User: The target is the Obg domain of the GTPase Obg from Ehrlichia chaffeensis.

Target sequence: MSFIDEAKVYLKAGNGGNGCSSFRREKFIEFGGPDGGNGGNGGNIVFATSNHINTLLYFRYKQHIKAENGNPGSGKKKSGSSGKDIIIKVPIGTQLYDEDGILIADLSSENQKVIVAQGGKGGTGNANYKTSTNRAPRYFTLGEAGEEKYITLKLKII

Starting binder: MKEIFAYEEVGDKVLAVKFENLSEIPDPEFIDKVFEELSEKYDDPKEFAKEFKKELEKAGVKVSIKISEPEDADEAIEKLIQ

The predicted pose of the binder on its target:
Amino acid sequence: MSFIDEAKVYLKAGNGGNGCSSFRREKFIEFGGPDGGNGGNGGNIVFATSNHINTLLYFRYKQHIKAENGNPGSGKKKSGSSGKDIIIKVPIGTQLYDEDGILIADLSSENQKVIVAQGGKGGTGNANYKTSTNRAPRYFTLGEAGEEKYITLKLKII
Amino acid sequence: MKEIFAYEEVGDKVLAVKFENLSEIPDPEFIDKVFEELSEKYDDPKEFAKEFKKELEKAGVKVSIKISEPEDADEAIEKLIQ
Repeated sequence: MSFIDEAKVYLKAGNGGNGCSSFRREKFIEFGGPDGGNGGNGGNIVFATSNHINTLLYFRYKQHIKAENGNPGSGKKKSGSSGKDIIIKVPIGTQLYDEDGILIADLSSENQKVIVAQGGKGGTGNANYKTSTNRAPRYFTLGEAGEEKYITLKLKII
Repeated sequence: MKEIFAYEEVGDKVLAVKFENLSEIPDPEFIDKVFEELSEKYDDPKEFAKEFKKELEKAGVKVSIKISEPEDADEAIEKLIQ
């Protein structure tokens, strides 16, 4: 007789931070202009094996896992900080499947790590953008959304 | 595709601009020239925004624009994202 430990979890990797997007009237030309910094990347969701964990019971209490967003860029070429990765510990022998039942990862080794949901890339601030009319354009892009998915964890019993 | 945004000052208001059909920042010389030409003709932010959109669309640059007070500019961007 064998026992299968199984859990379904929702993963949301962090969004990237926007490029420098803040506007303040008294500092408009100096703030958010060509010197705007990039946004930081969103945090990844990383699964790592641990030989101190032998069940998926934790995931019956924690079914929604969200990594930290990247921070927006600011003026004076200051880039936003990246969001921290979230590291989720699972038993050795854990398999990860997507919603279609396709194997994403087989975490069968000690000290194994895999990024399962990728953080979004930070947005671009429009630093050093110049025109012939001497006007400083204030373009920026948004950060990209982090990956969002449901996965199924299955603990393999040998 | 990345979404591209800009702020433009017209009078004492701010135009929050979203570029709908671009994956790269548009030619800054062209956009800036259109802005400067219209600034000589239009002082009213609503009329400016209407004509700015019209001129950009003639060149194949589709935009959405929200007019706001400077202190509300970030909220205007949020509405364009929605």

Advisor: Structures and outcomes here are computed, with each verdict resting on predicted interface scores rather than measured affinities.

User: What does F5M+Y7Q+D32W do to the binder?

Advisor: Binder Phe5 pairs backbones with target Phe140, Tyr7 touches target Ser21, Phe23 and Phe140, and Asp32 forms a salt bridge with target Arg135. This step scores below the starting design, which remains the parent. No reliable pose emerges; losing two rings and a charge pair may be responsible.

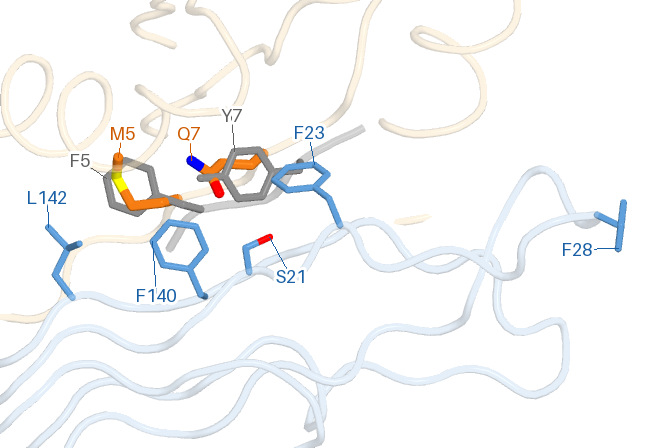
Y7Q and F5M near target Ser21, Phe23 and Phe140, with old side chains gray, new ones orange and target residues blue. Here and below, any dashes link polar atoms that lie close in one sampled model; the text goes by what most predictions agree on, which may be fewer bonds.

User: What about A6R+P70E+D74M?

Advisor: Binder Ala6 rests against target Tyr139, Pro70 meets target Phe23 and Arg25, and Asp74 hydrogen-bonds to the target's Phe23 backbone. The changes are predicted to weaken binding. The placement is uncertain, though arginine may crowd the space alanine occupies.

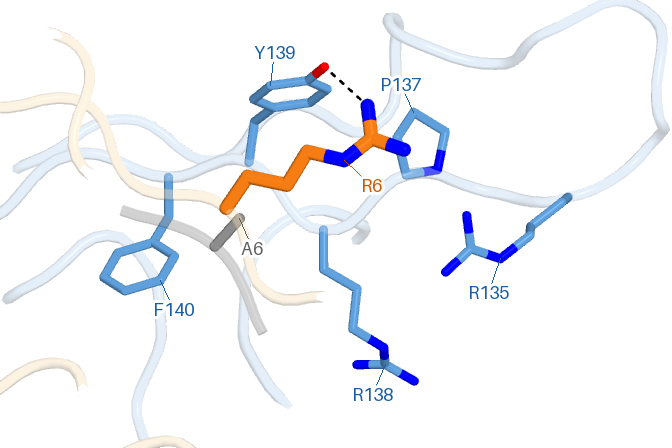
A6R beside target Pro137, Arg138 and Tyr139.

User: And E3Y+E8F+P70F?

Advisor: Binder Glu3 grazes the target, Glu8 pairs with target Arg135, and Pro70 touches target Phe23 and Arg25. The variant is slightly inferior by the score. Without a dependable pose, the cause stays open.

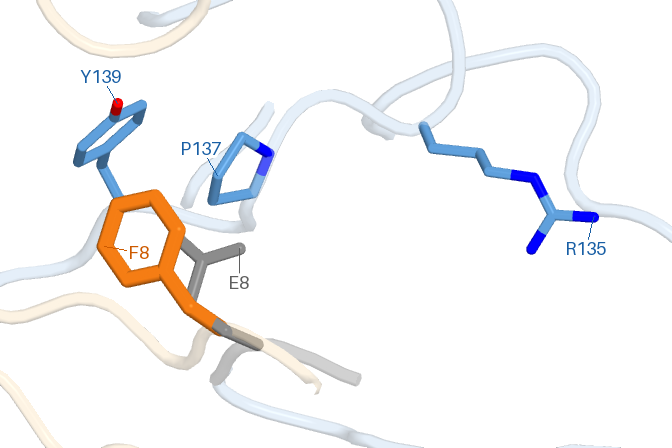
E8F with target Arg135, Pro137 and Tyr139.

User: How does E8F+D32N+F35Y fare?

Advisor: All three old binder residues contact target Arg135, the two acids through salt bridges. The step scores about level with the parent, which stays. Those bridges may contribute little, but the new pose is too uncertain to tell.

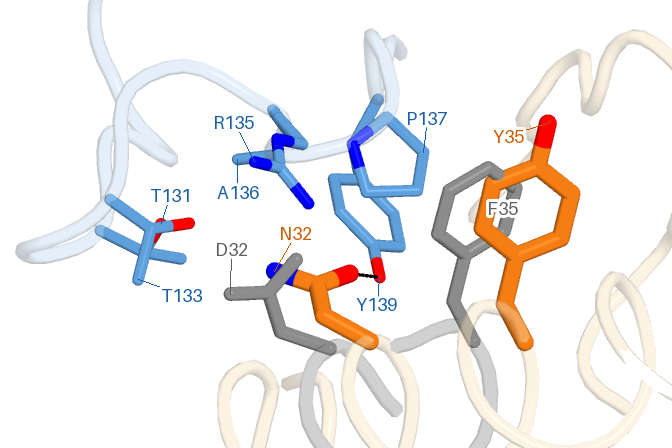
D32N and F35Y near target Thr131, Thr133 and Arg135.

User: What happens with P28T+F35Y+I77M?

Advisor: In the binder's first helix, Pro28 touches target Tyr129 and Phe35 target Arg135; in its third, Ile77 meets target Phe140. This scores above the parent and replaces it. Binder Thr28 reaches both target Tyr129 and Tyr139, Met77 keeps target Phe140, and Tyr35 only brushes target Arg135. Binder Asp32 also gains a hydrogen bond to target Tyr139. Better seating around that tyrosine may explain the gain, though no single change is isolated.

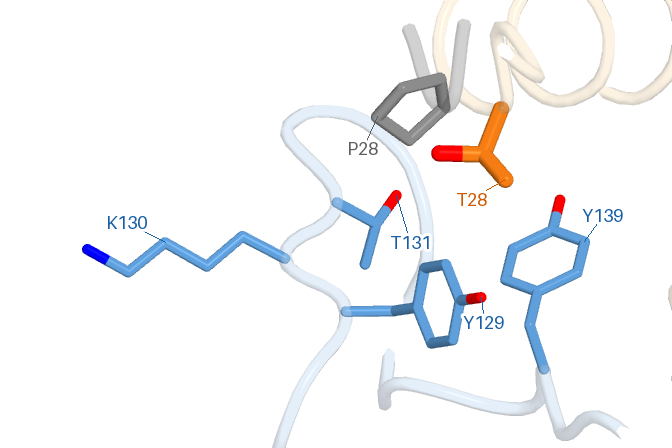
P28T beside target Tyr129 and Tyr139.

User: What about E8M+S39R+D43S?

Advisor: Binder Glu8 now just grazes target Tyr139, while positions 39 and 43 make no lasting contact. The result is superior by the score and becomes the parent. Binder Met8 and Tyr35 lie against target Pro137, and binder Tyr7 and Tyr35 gain hydrogen bonds to the target backbone at Arg138 and Arg135, respectively. Nonpolar packing on the proline and these bonds plausibly outweigh placing binder Arg39 near the similarly charged target Arg135.

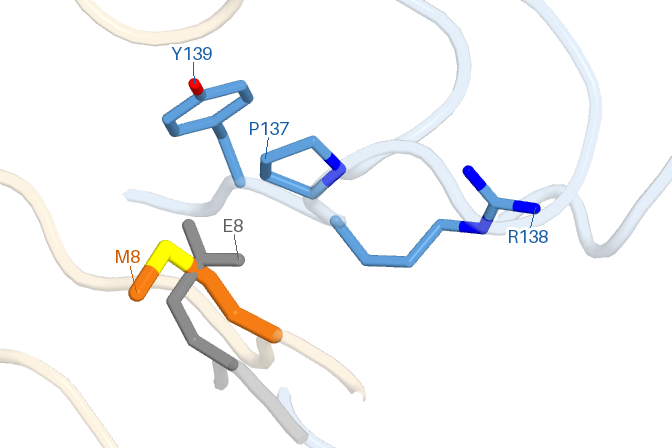
E8M with target Pro137, Arg138 and Tyr139.

User: And I4L+P26I+E69S?

Advisor: Binder Ile4, on the first strand, touches target Tyr139; the other two sit in loops without steady contacts. Predicted binding is essentially unchanged, so the parent stays. Binder Leu4 keeps the same partner, and new salt bridges from binder Glu9 and Glu71 to target Arg138 and Arg24 bring no evident benefit.

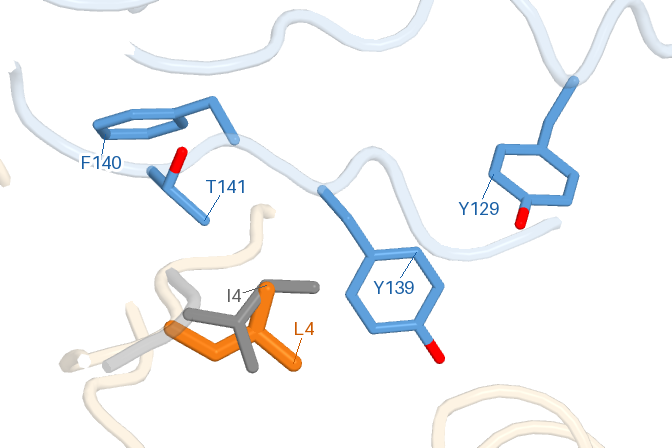
I4L near target Tyr139 and Thr141.

User: What does Y7D+I31Y+D32Q do?

Advisor: Binder Tyr7 lies against target Ser21 and Phe23, while binder Ile31 and Asp32 engage target Tyr139. The step scores far below the parent. Binder Asp7 gains a salt bridge to target Arg138, Tyr31 touches target Pro137 and Tyr139, and Gln32 bonds to target Thr131 and Thr133 instead. These contacts apparently cannot replace the ring at position 7 and the hydrogen bond to target Tyr139.

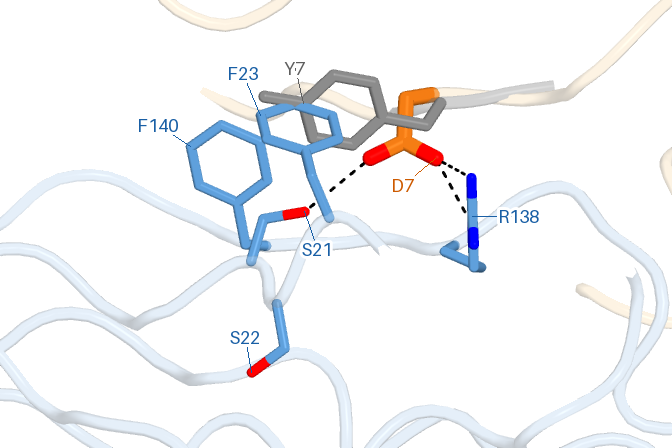
Y7D among target Ser21, Phe23 and Arg138.

User: How about Y7V+M8F+F19V?

Advisor: Binder Tyr7 hydrogen-bonds to the target's Ser21 backbone, Met8 covers target Pro137, and Phe19 skims target Tyr139. This is predicted to weaken binding greatly. The binder shifts, with its Val7 against target Phe23 and Phe28, its Phe8 against target Arg138 and Tyr139, and its Val19 disengaged. Valine lacks tyrosine's reach and hydroxyl, which may help unseat the strand.

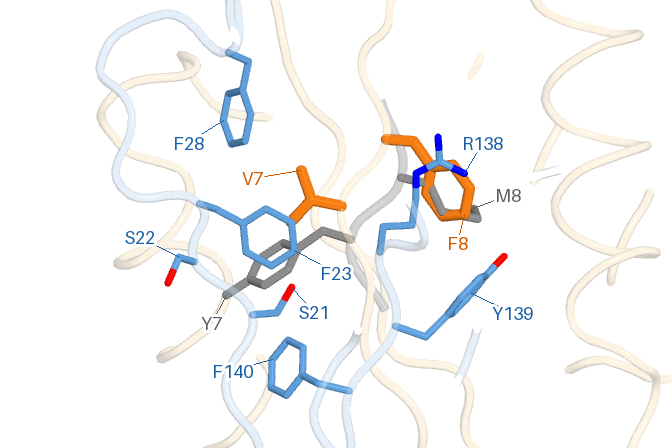
Y7V and M8F near target Phe23, Phe28, Arg138 and Tyr139.

User: What comes of I4L+S23K+E55R?

Advisor: Of these binder residues, only Ile4 steadily touches the target, at Tyr139. The variant scores slightly above the parent and takes its place. Leucine keeps that contact and the new basic residues make none, so the contacts do not explain the small gain.

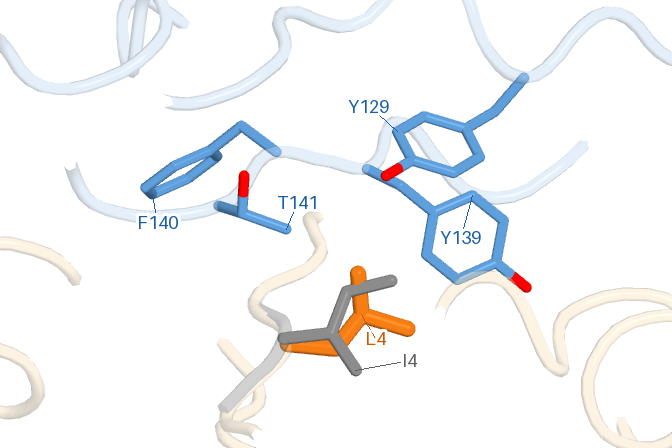
I4L beside target Tyr129 and Tyr139.

User: And V14I+A73E+M77W?

Advisor: Binder Val14 and Ala73 both meet target Phe23, and Met77 meets target Phe140. The step is inferior by the score. Binder Trp77 retains its partner and Glu73 pairs with target Arg138, but positions 7, 14 and 73 all lose target Phe23. That ring probably prefers compact, nonpolar neighbors at 14 and 73.

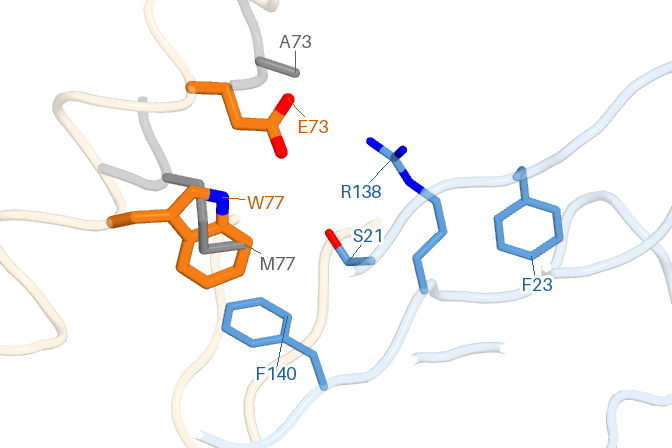
A73E and M77W with target Phe23, Arg138 and Phe140.

User: What about D32I+E71W+M77Y?

Advisor: Binder Asp32 hydrogen-bonds to target Tyr139, Glu71 touches target Arg24, and Met77 rests on target Phe140. The changes score far below the parent and give no trustworthy pose. Isoleucine's side chain cannot make that hydrogen bond, and two added rings may crowd the third helix.

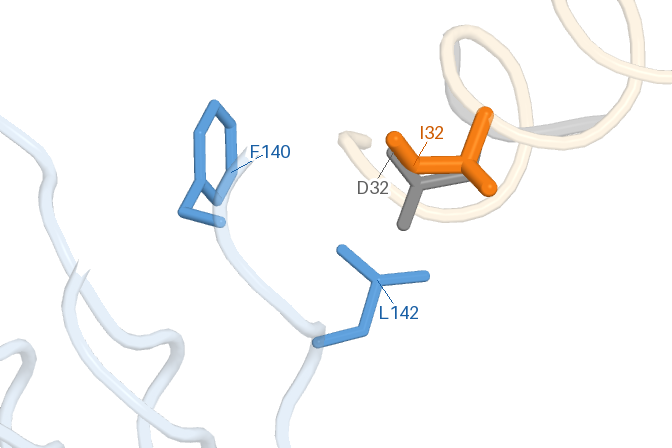
D32I, with the old binder laid onto the new pose and target Phe140 and Leu142 drawn.

User: How does E3Y+L4I+Y7I compare?

Advisor: Binder Glu3 skims target Thr141 and Leu142, Leu4 meets target Tyr139, and Tyr7 spans target Ser21 through Phe23. Binding is predicted to weaken. Binder Tyr3 and Ile4 make only glancing contacts. Binder Ile7 keeps target Phe23 and the backbone pairing with target Arg138 but loses the bond to target Ser21, suggesting that hydrophobicity alone is insufficient here.

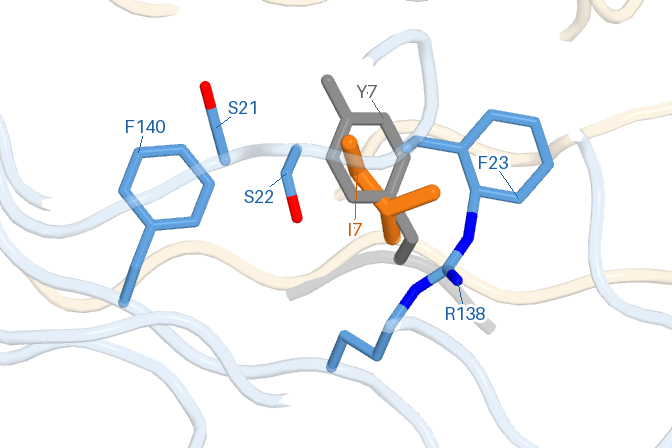
Y7I near target Ser21, Phe23 and Arg138.

User: And A6W+T28Y+I81W?

Advisor: Binder Ala6 and Thr28 both touch target Tyr139, while Ile81 contacts target Phe140 and Leu142. By the score, this is far inferior. No pose is well defined; three large rings may simply not fit where smaller side chains already reach the target.

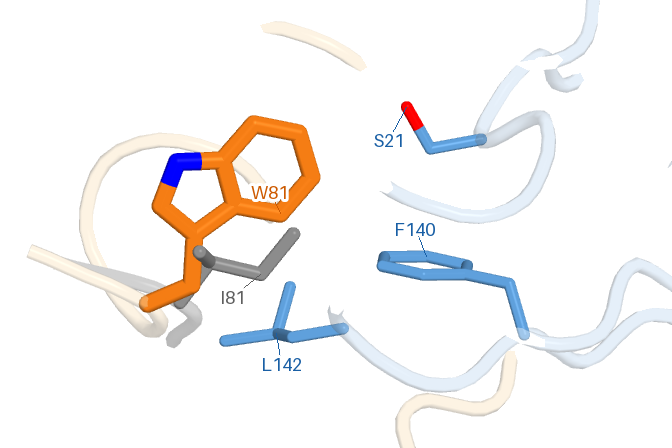
I81W with target Ser21, Phe140 and Leu142.

User: What does F5L+M8F+E36R do?

Advisor: Binder Phe5 lies on target Phe140 and Leu142, Met8 covers target Pro137, and Glu36 grazes target Thr133. It scores below the parent. Binder Leu5 and Arg36 preserve the old contacts, but Phe8 moves to target Tyr139, and binder Tyr35 loses target Pro137 and its bond to target Arg135. Loosening around that target loop is a likely cause.

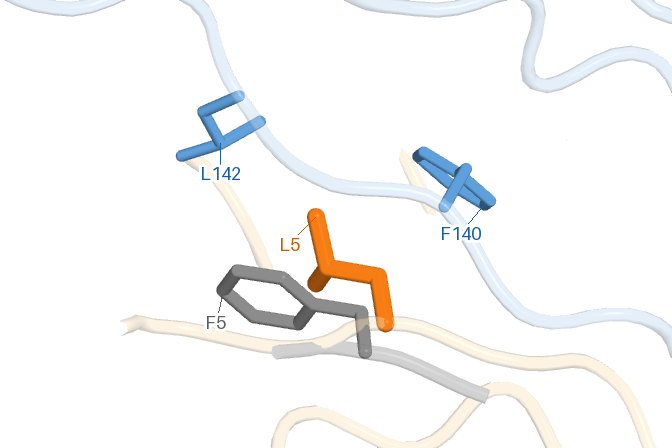
F5L against target Phe140 and Leu142.

User: How about A6D+E71W+M77I?

Advisor: Binder Ala6, Glu71 and Met77 touch target Tyr139, Arg24 and Phe140, respectively. The step is predicted to weaken binding sharply, with no convincing placement. Burying an acid at position 6 could be costly, though E71W also appears in an earlier large drop.

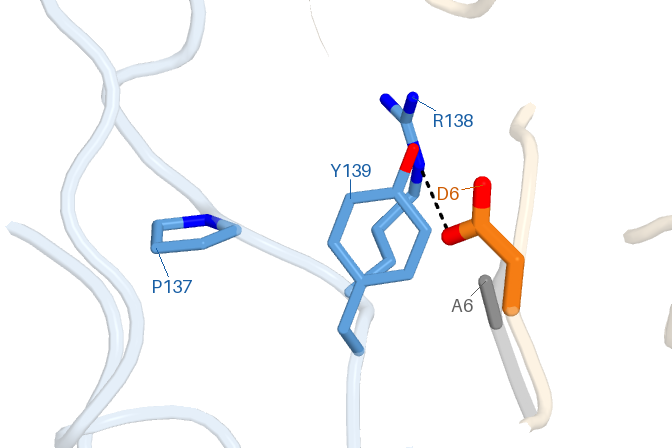
A6D beside target Pro137, Arg138 and Tyr139.

User: What happens with T28I+A73P+M77F?

Advisor: Binder Thr28 contacts target Tyr129 and Tyr139, Ala73 target Phe23, and Met77 target Phe140. The variant scores far below the parent. Positions 28 and 77 keep their partners, but binder Pro73 meets target Ile29 instead, and binder Tyr7 loses target Ser21. Proline lacks a backbone amide hydrogen and may distort the third helix.

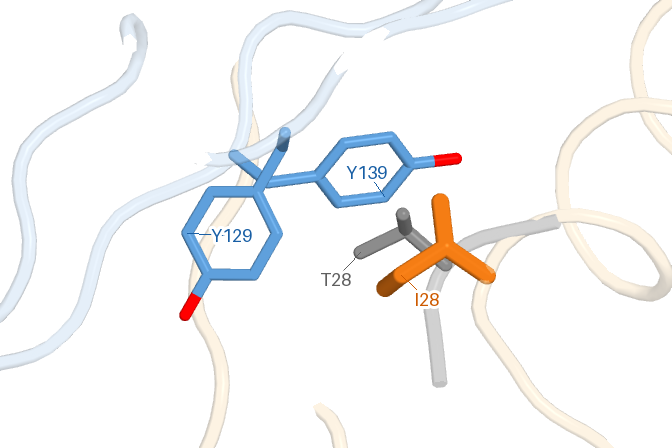
T28I with target Tyr129 and Tyr139.

User: And P26V+T28I+R39K?

Advisor: Binder Pro26 has no steady partner, Thr28 touches target Tyr129 and Tyr139, and Arg39 sits near target Arg135. This roughly ties the parent, which is retained. All three replacements behave like the old residues, suggesting that T28I is tolerated and that the preceding drop comes from its companions.

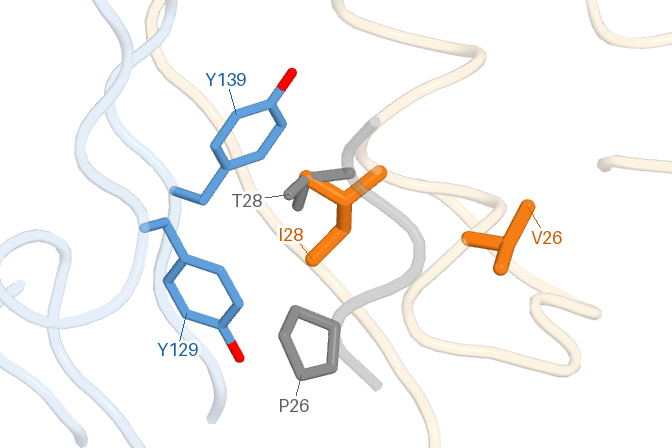
T28I and P26V, shown with target Tyr129 and Tyr139.

User: What about L4Y+E36N+R39S?

Advisor: Binder Leu4 touches target Tyr139, Glu36 brushes target Thr133, and Arg39 lies near target Arg135. The result is inferior by the score. Binder Tyr4 moves to target Tyr129 and Thr141, while positions 36 and 39 disengage. Losing packing on target Tyr139 may cost more than relieving the charge repulsion returns.

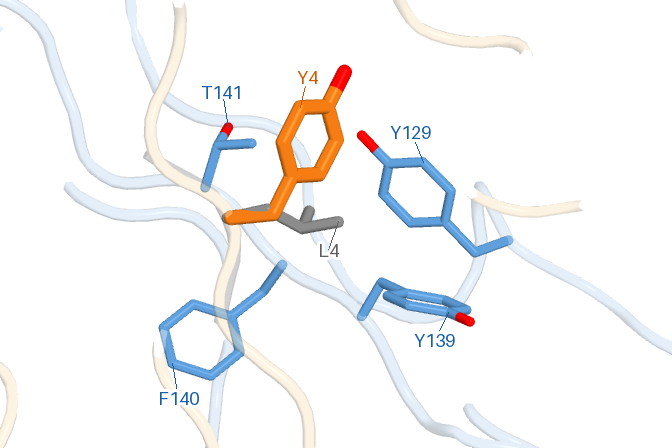
L4Y near target Tyr129, Tyr139 and Thr141.

User: Which design comes out best?

Advisor: The one carrying P28T+F35Y+I77M, E8M+S39R+D43S and I4L+S23K+E55R. It scores far above the start, and its interface is predicted with moderate confidence.

Final binder: MKELFAYMEVGDKVLAVKFENLKEIPDTEFIDKVYEELREKYSDPKEFAKEFKKRLEKAGVKVSIKISEPEDADEAMEKLIQ

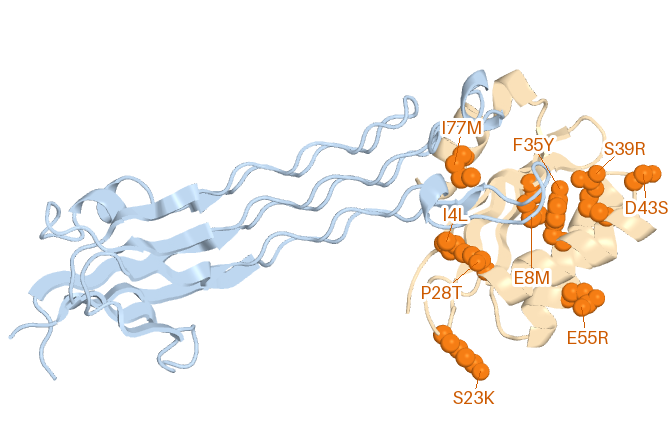
The whole final complex, with the target pale blue, the binder pale orange and side chains that differ from the start as orange spheres.

User: What does this target want from a binder?

Advisor: The predictions favor a binder strand whose positions 5 and 7 pair backbones with target Phe140 and Arg138. Along it, they favor an aliphatic residue at 4 and alanine at 6 against target Tyr139, phenylalanine at 5 on target Phe140 and Leu142, tyrosine at 7 reaching target Ser21 and Phe23, and methionine at 8 on target Pro137.

In the binder's first helix, threonine or isoleucine at 28 and aspartate at 32 suit target Tyr139, while tyrosine at 35 engages target Arg135 and Pro137. Compact binder Val14 and Ala73 accommodate target Phe23, and binder Met77 and Ile81 cover target Phe140.

The predictions disfavor replacing binder Tyr7, adding bulk or charge at 6, putting glutamate or proline at 73, and loading the third helix with large rings. Extra salt bridges do not appear to compensate for lost packing. Because every step combines changes, these preferences for individual positions remain inferences.